# Fitting a minibinder to dynein light chain

The binder covers a surface of dynein light chain made of a helix bearing lysine and arginine side chains, exposed strand edges, and a patch of aromatic and aliphatic residues.

Target sequence: MPPIDETKPAGSASPAPREKLEAQVKSADMTEDMQQEAVEVAQEAMAKFTLEKDIAQHIKRTFDERKGPTWHCIVGRNFGSFVTHETKHFIYFYLGHCAILLFKTQ

Starting 74-residue binder: QEEFAEEGANIVIEIPDDDEDDEEEVEIKKYLEDDGTYVIYLVKNDELAIAVDPREVRVVRRNGRIIIYIRPAQ

The binder's first strand pairs with the target backbone at G80, F82 and T84, and its fourth at C73 and V75. Its second and third strands face the helix. All structures and binding outcomes here are computed, and none has been checked by measurement. Every change is in the binder, and each mutant is built on and compared with the running best.

## 1. Y31D and R55H

Problem: Second-strand Y31 rests against target K53, while fifth-strand R55 has no steady partner. Does the Y31D/R55H mutant hold on as well as before?

Solution: Yes, about as well, by prediction, and the starting design stays. D31 forms a salt bridge with K53, and H55 grazes target H72. Charge attraction may replace the lost packing.

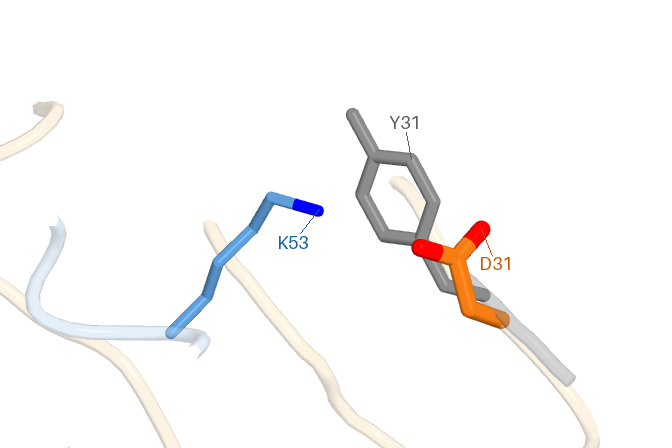
Y31D beside target K53, with the old side chain gray, the new one orange and the target blue. Throughout, dashed lines are the polar contacts of just the one model drawn; a bond that most other predictions lack is treated as absent in the text.

## 2. E2W and N10W

Problem: Loop residue E2 has no lasting contact, and first-strand N10 hydrogen-bonds to target T84, backbone to backbone. With E2W and N10W, is binding stronger or weaker?

Solution: Neither; predicted binding is about equal, and both changes are dropped. W10 keeps the backbone bond, but neither tryptophan finds steady packing.

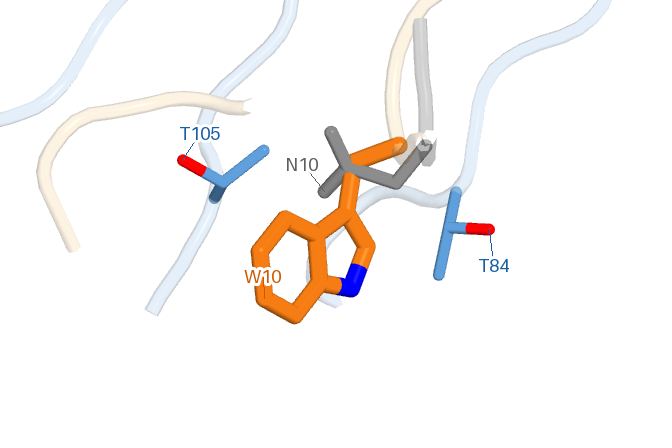
N10W with target T84 and T105.

## 3. I13T and T37I

Problem: First-strand I13 nestles against target I74, F79 and S81, and third-strand T37 against K60. Is the effect of I13T with T37I positive, negative or null?

Solution: Negative for predicted affinity. The binder shifts, losing its bond to target T84. T13 only brushes target S81 and F90, while I37 meets K60 and R61. Lost hydrophobic packing at position 13 is a plausible cause, though it is not tested alone.

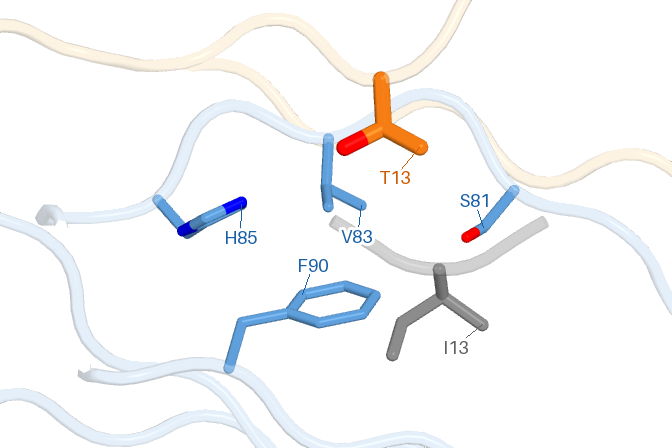
I13T, with the old binder laid onto the new pose, near target S81, V83, H85 and F90.

## 4. N10R and I11F

Problem: N10 bonds to target T84, and its neighbour I11 sits against target H72, V83 and F103. How do N10R and I11F affect the bound state?

Solution: Its modelled stability is about the same, and neither change is kept. Both positions retain their partners, suggesting that this patch accepts phenylalanine too.

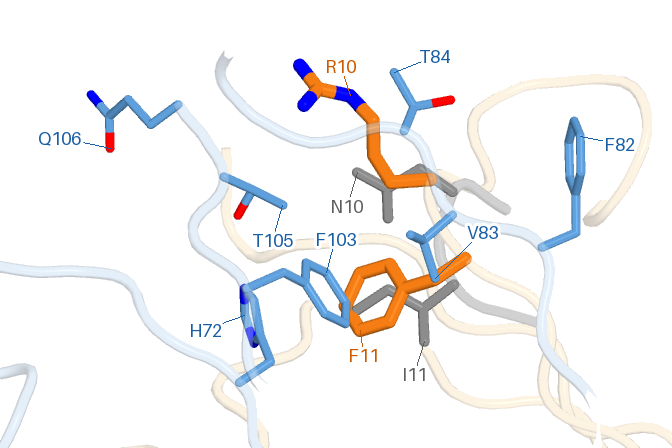
I11F and N10R near target H72, V83, T84 and F103.

## 5. N10E and A51P

Problem: N10 pairs with target T84. Fourth-strand A51 touches target A56 and K60 and shares a backbone bond with C73. Are N10E and A51P good or bad news?

Solution: Very bad news for predicted binding, with no reliable placement of the binder. Proline lacks a backbone amide hydrogen, so it probably disrupts strand pairing, although N10E may contribute.

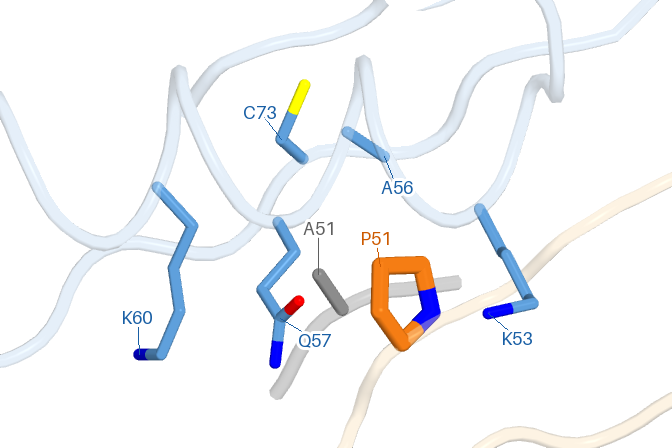
A51P with target A56, K60 and C73.

## 6. A51L and R55T

Problem: A51 lies against target A56 and K60, and R55 has no regular contact. How do A51L and R55T look for binding?

Solution: Poor; predicted binding deteriorates. L51 keeps the bond to target C73 but now touches A56 and Q57, while T55 stays unengaged. Binder F4, I11 and V39 lose contacts, perhaps because leucine wedges the surfaces apart.

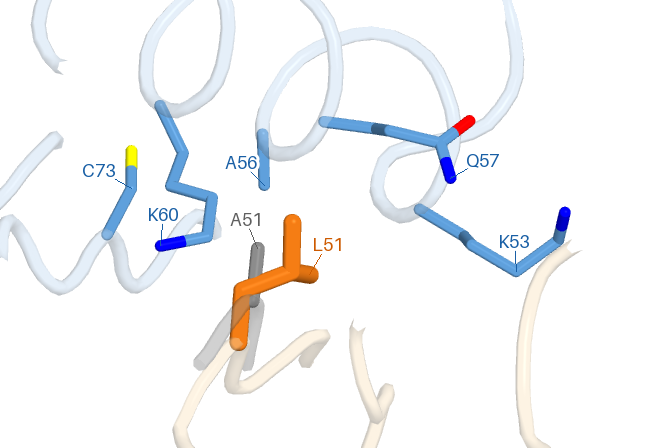
A51L with target A56, Q57, K60 and C73.

## 7. E33G and Y41T

Problem: Second-strand E33 leans on target Q57, and third-strand Y41 on K53. Does the binder hold on as well after E33G and Y41T?

Solution: Yes, and it is predicted to hold better, so this becomes the running best. Both smaller residues only skim their former partners, and binder E47 loses its backbone bond to target R77. These contacts do not explain the gain.

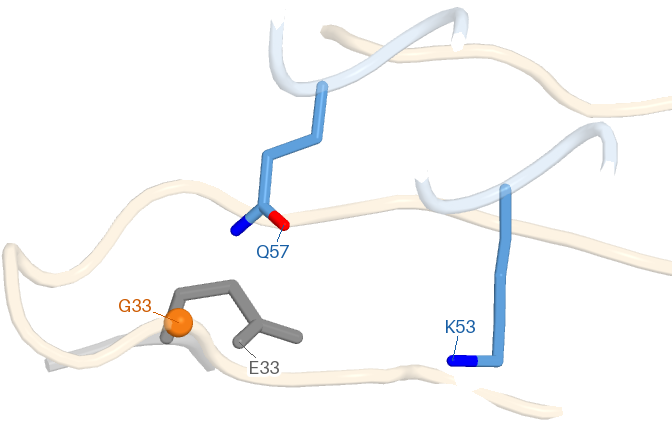
E33G with target K53 and Q57.

## 8. I11W and A49R

Problem: I11 touches target H72, V83 and F103. Fourth-strand A49 fits against target E52 and K53 and bonds to the V75 backbone. Do I11W and A49R make binding stronger or weaker?

Solution: Far weaker, by prediction, and no convincing complex emerges. Either bulky side chain could overfill its site.

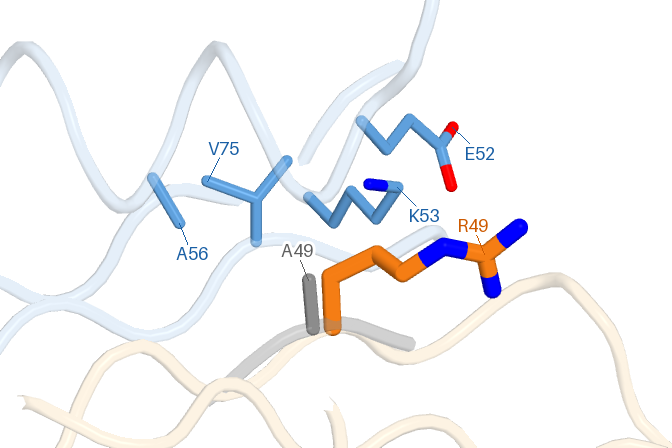
A49R with target E52, K53, A56 and V75.

## 9. E14N and A49V

Problem: First-strand E14 bonds to the backbone of target G80, and A49 abuts target E52 and K53. Is the effect of E14N with A49V positive, negative or null?

Solution: Strongly negative for computed affinity. Yet those contacts persist, and N14 also rests on G80, so the contacts offer no explanation. Branched valine might fit poorly beside the helix.

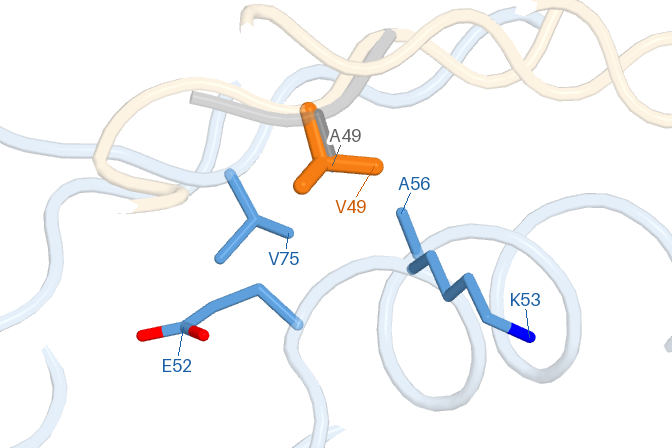
A49V with target E52, K53, A56 and V75.

## 10. N10D

Problem: N10 meets target T84 through its backbone. What does N10D alone do to the bound state?

Solution: It stabilises the modelled complex and joins the running best. The backbone bond remains, and binder D53 now touches target T70. The negative charge may help, but no new contact at D10 shows how.

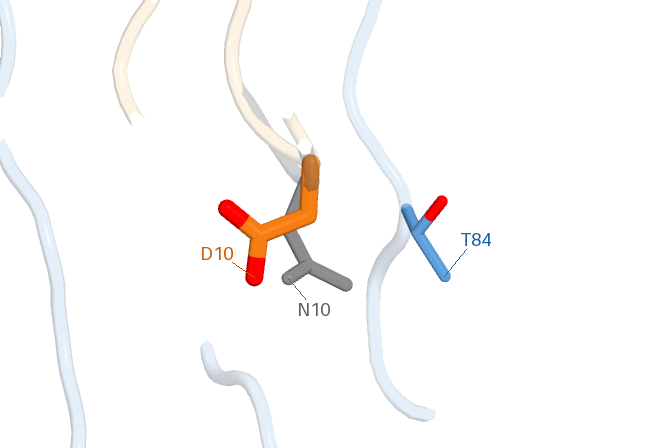
N10D with target T84.

## 11. P72L

Problem: Binder P72, in the sixth strand, has no stable contact with the target. Is P72L good or bad news?

Solution: Neither, as predicted binding hardly moves, and the change is left behind. L72 reaches target H72 and T105, but binder D10 loses its bond to target T84. The two effects may cancel.

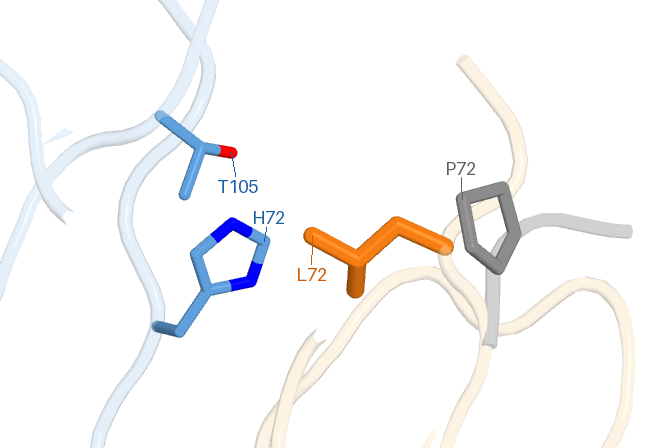
P72L with target H72 and T105.

## 12. E14V and I70L

Problem: E14 touches and hydrogen-bonds to target G80, while sixth-strand I70 has no steady partner. How do E14V and I70L look?

Solution: Promising: predicted binding improves, and both enter the running best. V14 keeps the backbone bond, and it and binder V12 now press against target F82. L70 stays unengaged, and binder D34 loses a salt bridge to target R61. Valine suits strands and aromatic neighbours, which may explain the gain, though I70L could contribute.

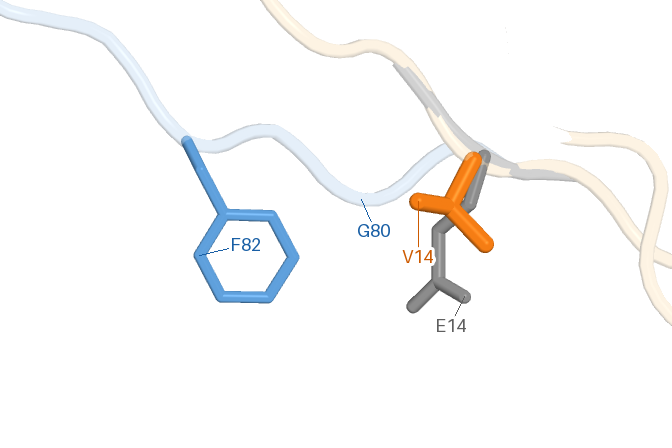
E14V with target G80 and F82.

## 13. I11R and P16K

Problem: In the first strand, I11 covers target H72, V83 and F103, and P16 meets N78. Does the I11R/P16K mutant hold on as well as before?

Solution: No, it is predicted to hold far less well, with no dependable bound arrangement. Burying a charge in a largely hydrophobic patch is probably costly, and losing proline may matter too.

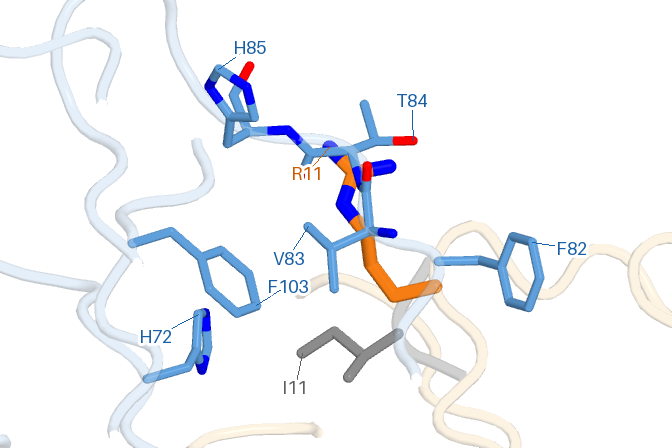
I11R, with the mutant laid onto the earlier design's pose, near target H72, V83 and F103.

## 14. V52A

Problem: Fourth-strand V52 lies against target H72. With V52A, is binding stronger or weaker?

Solution: Much weaker, by prediction. A52 only grazes target H72 and K60. This lone change suggests that valine's extra carbons supply important packing against the histidine ring.

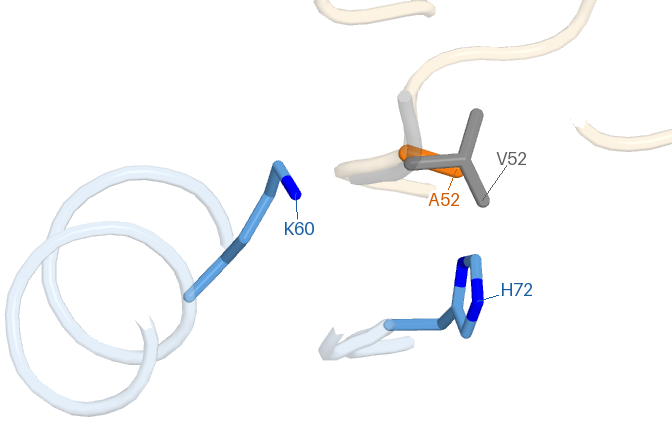
V52A with target K60 and H72.

## 15. T37V and P72L

Problem: T37 touches target K60, and binder P72 lacks a steady partner. Is the effect of T37V with P72L positive, negative or null?

Solution: Strongly negative for predicted affinity. V37 still meets K60, and L72 reaches target H72 and T105, but contacts with target T84 and T70 disappear. P72L alone is neutral in an earlier background, so threonine's hydroxyl may matter, or the changes may combine badly.

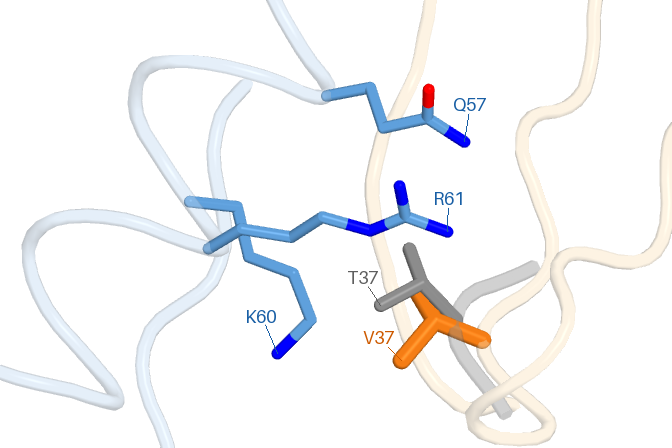
T37V with target Q57, K60 and R61.

## 16. G33D and P72L

Problem: G33 skims target Q57, and binder P72 is unengaged. How do G33D and P72L affect the bound state?

Solution: The modelled complex is greatly destabilised. D33 gains a hydrogen bond to target Q57 and a salt bridge to R61, and L72 meets target H72 and T105. However, binder V14, D35 and D53 lose packing, which may outweigh those gains.

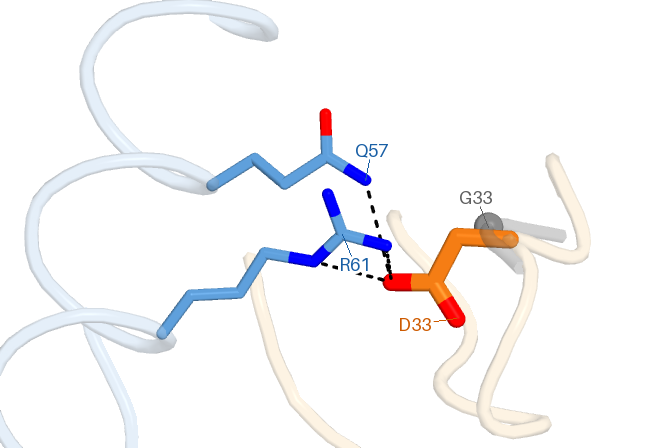
G33D with target Q57 and R61.

## 17. Y31R and R55Q

Problem: Y31 rests on target K53, and R55 now brushes target H72 and T105. Are Y31R and R55Q good or bad news?

Solution: Very bad news for predicted binding. R31 puts a positive charge beside K53, Q55 skims H72, and binder I13 and I15 lose contacts. Repulsion is a likely cause, since aspartate is tolerated at position 31.

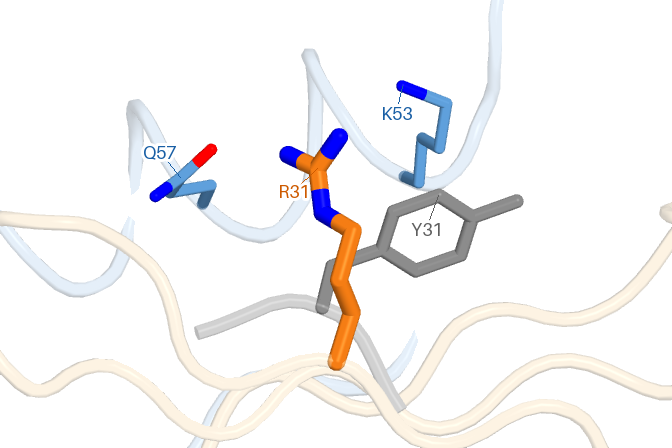
Y31R with target K53 and Q57.

## 18. Y31E and D53P

Problem: Y31 touches target K53, while binder D53, in a loop, touches target T70. How do Y31E and D53P look?

Solution: Unremarkable, with predicted binding about unchanged, and the running best stands. E31 forms a salt bridge with K53, and P53 meets target T70 and H72. Possible offsets are binder K29 approaching that same lysine and the loss of the bond to target T84.

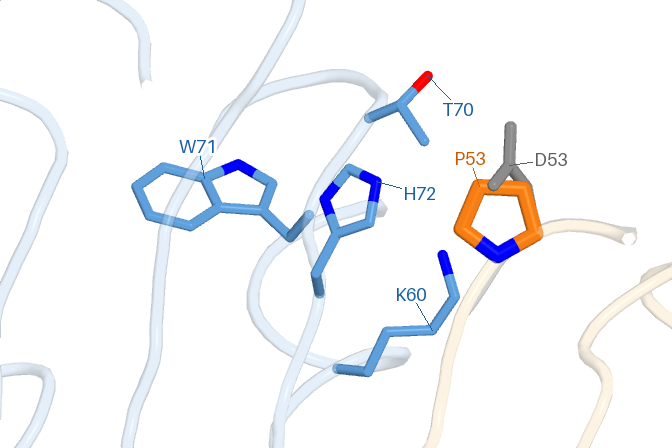
D53P with target K60, T70, W71 and H72.

## 19. V12G and A49V

Problem: V12 meets target F82 through both packing and a backbone bond, and A49 sits against target E52 and K53. Does the V12G/A49V mutant hold on as well as before?

Solution: No, it is predicted to hold less well. G12 keeps only the backbone bond, while V49 additionally touches target A56. Lost cover over F82, glycine's flexibility or crowding by valine could each contribute.

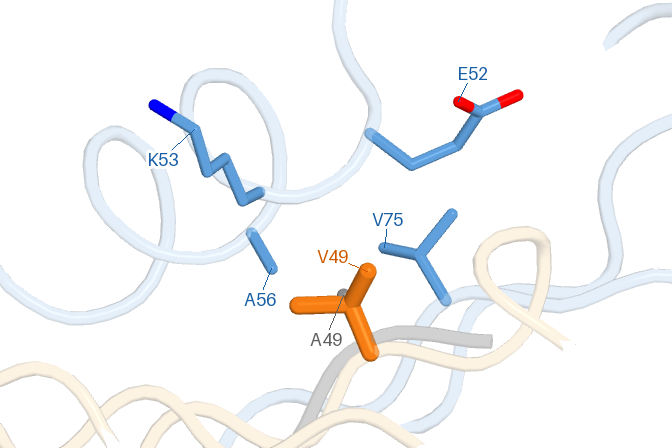
A49V beside target E52, K53, A56 and V75.

## What this target wants

The overall best is mutant 12, carrying N10D, E14V, E33G, Y41T and I70L. It is predicted to bind far better than the start, with a confidently modelled interface.

Final sequence: QEEFAEEGADIVIVIPDDDEDDEEEVEIKKYLGDDGTYVITLVKNDELAIAVDPREVRVVRRNGRIIIYLRPAQ

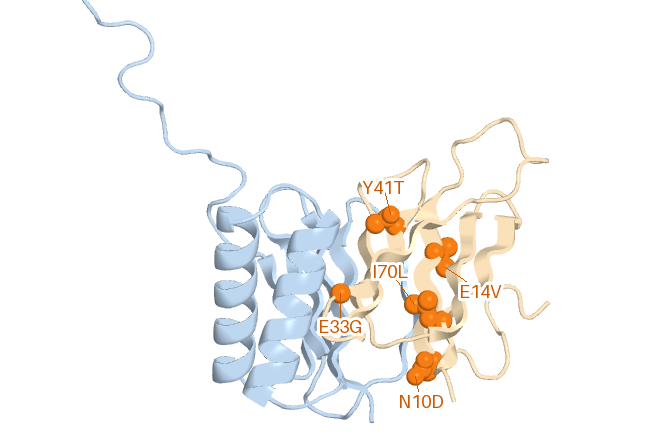
The final complex, with the target pale blue, the binder pale orange and side chains that differ from the start as orange spheres.

The predictions favor preserving the backbone pairing of binder positions 10, 12, 14, 49 and 51. Around it they favor hydrophobic side chains: isoleucine or phenylalanine at 11, isoleucine at 13, valines at 12 and 14 over target F82, and valine at 52 against target H72. Alanine appears best suited to binder positions 49 and 51, beside the helix.

Aspartate at binder position 10 is the only predicted gain traced to a single change. Glycine at 33 and threonine at 41 are favored together, and threonine seems worth keeping at 37. Position 31 accepts tyrosine or an acidic residue facing target K53.

The predictions argue against shrinking binder position 52 and, less certainly because those changes come in pairs, against positive charge at 11 or 31, a polar residue at 13, bulk at 49 or 51, and proline at 51. An added contact does not by itself improve predicted binding, especially when existing packing is lost.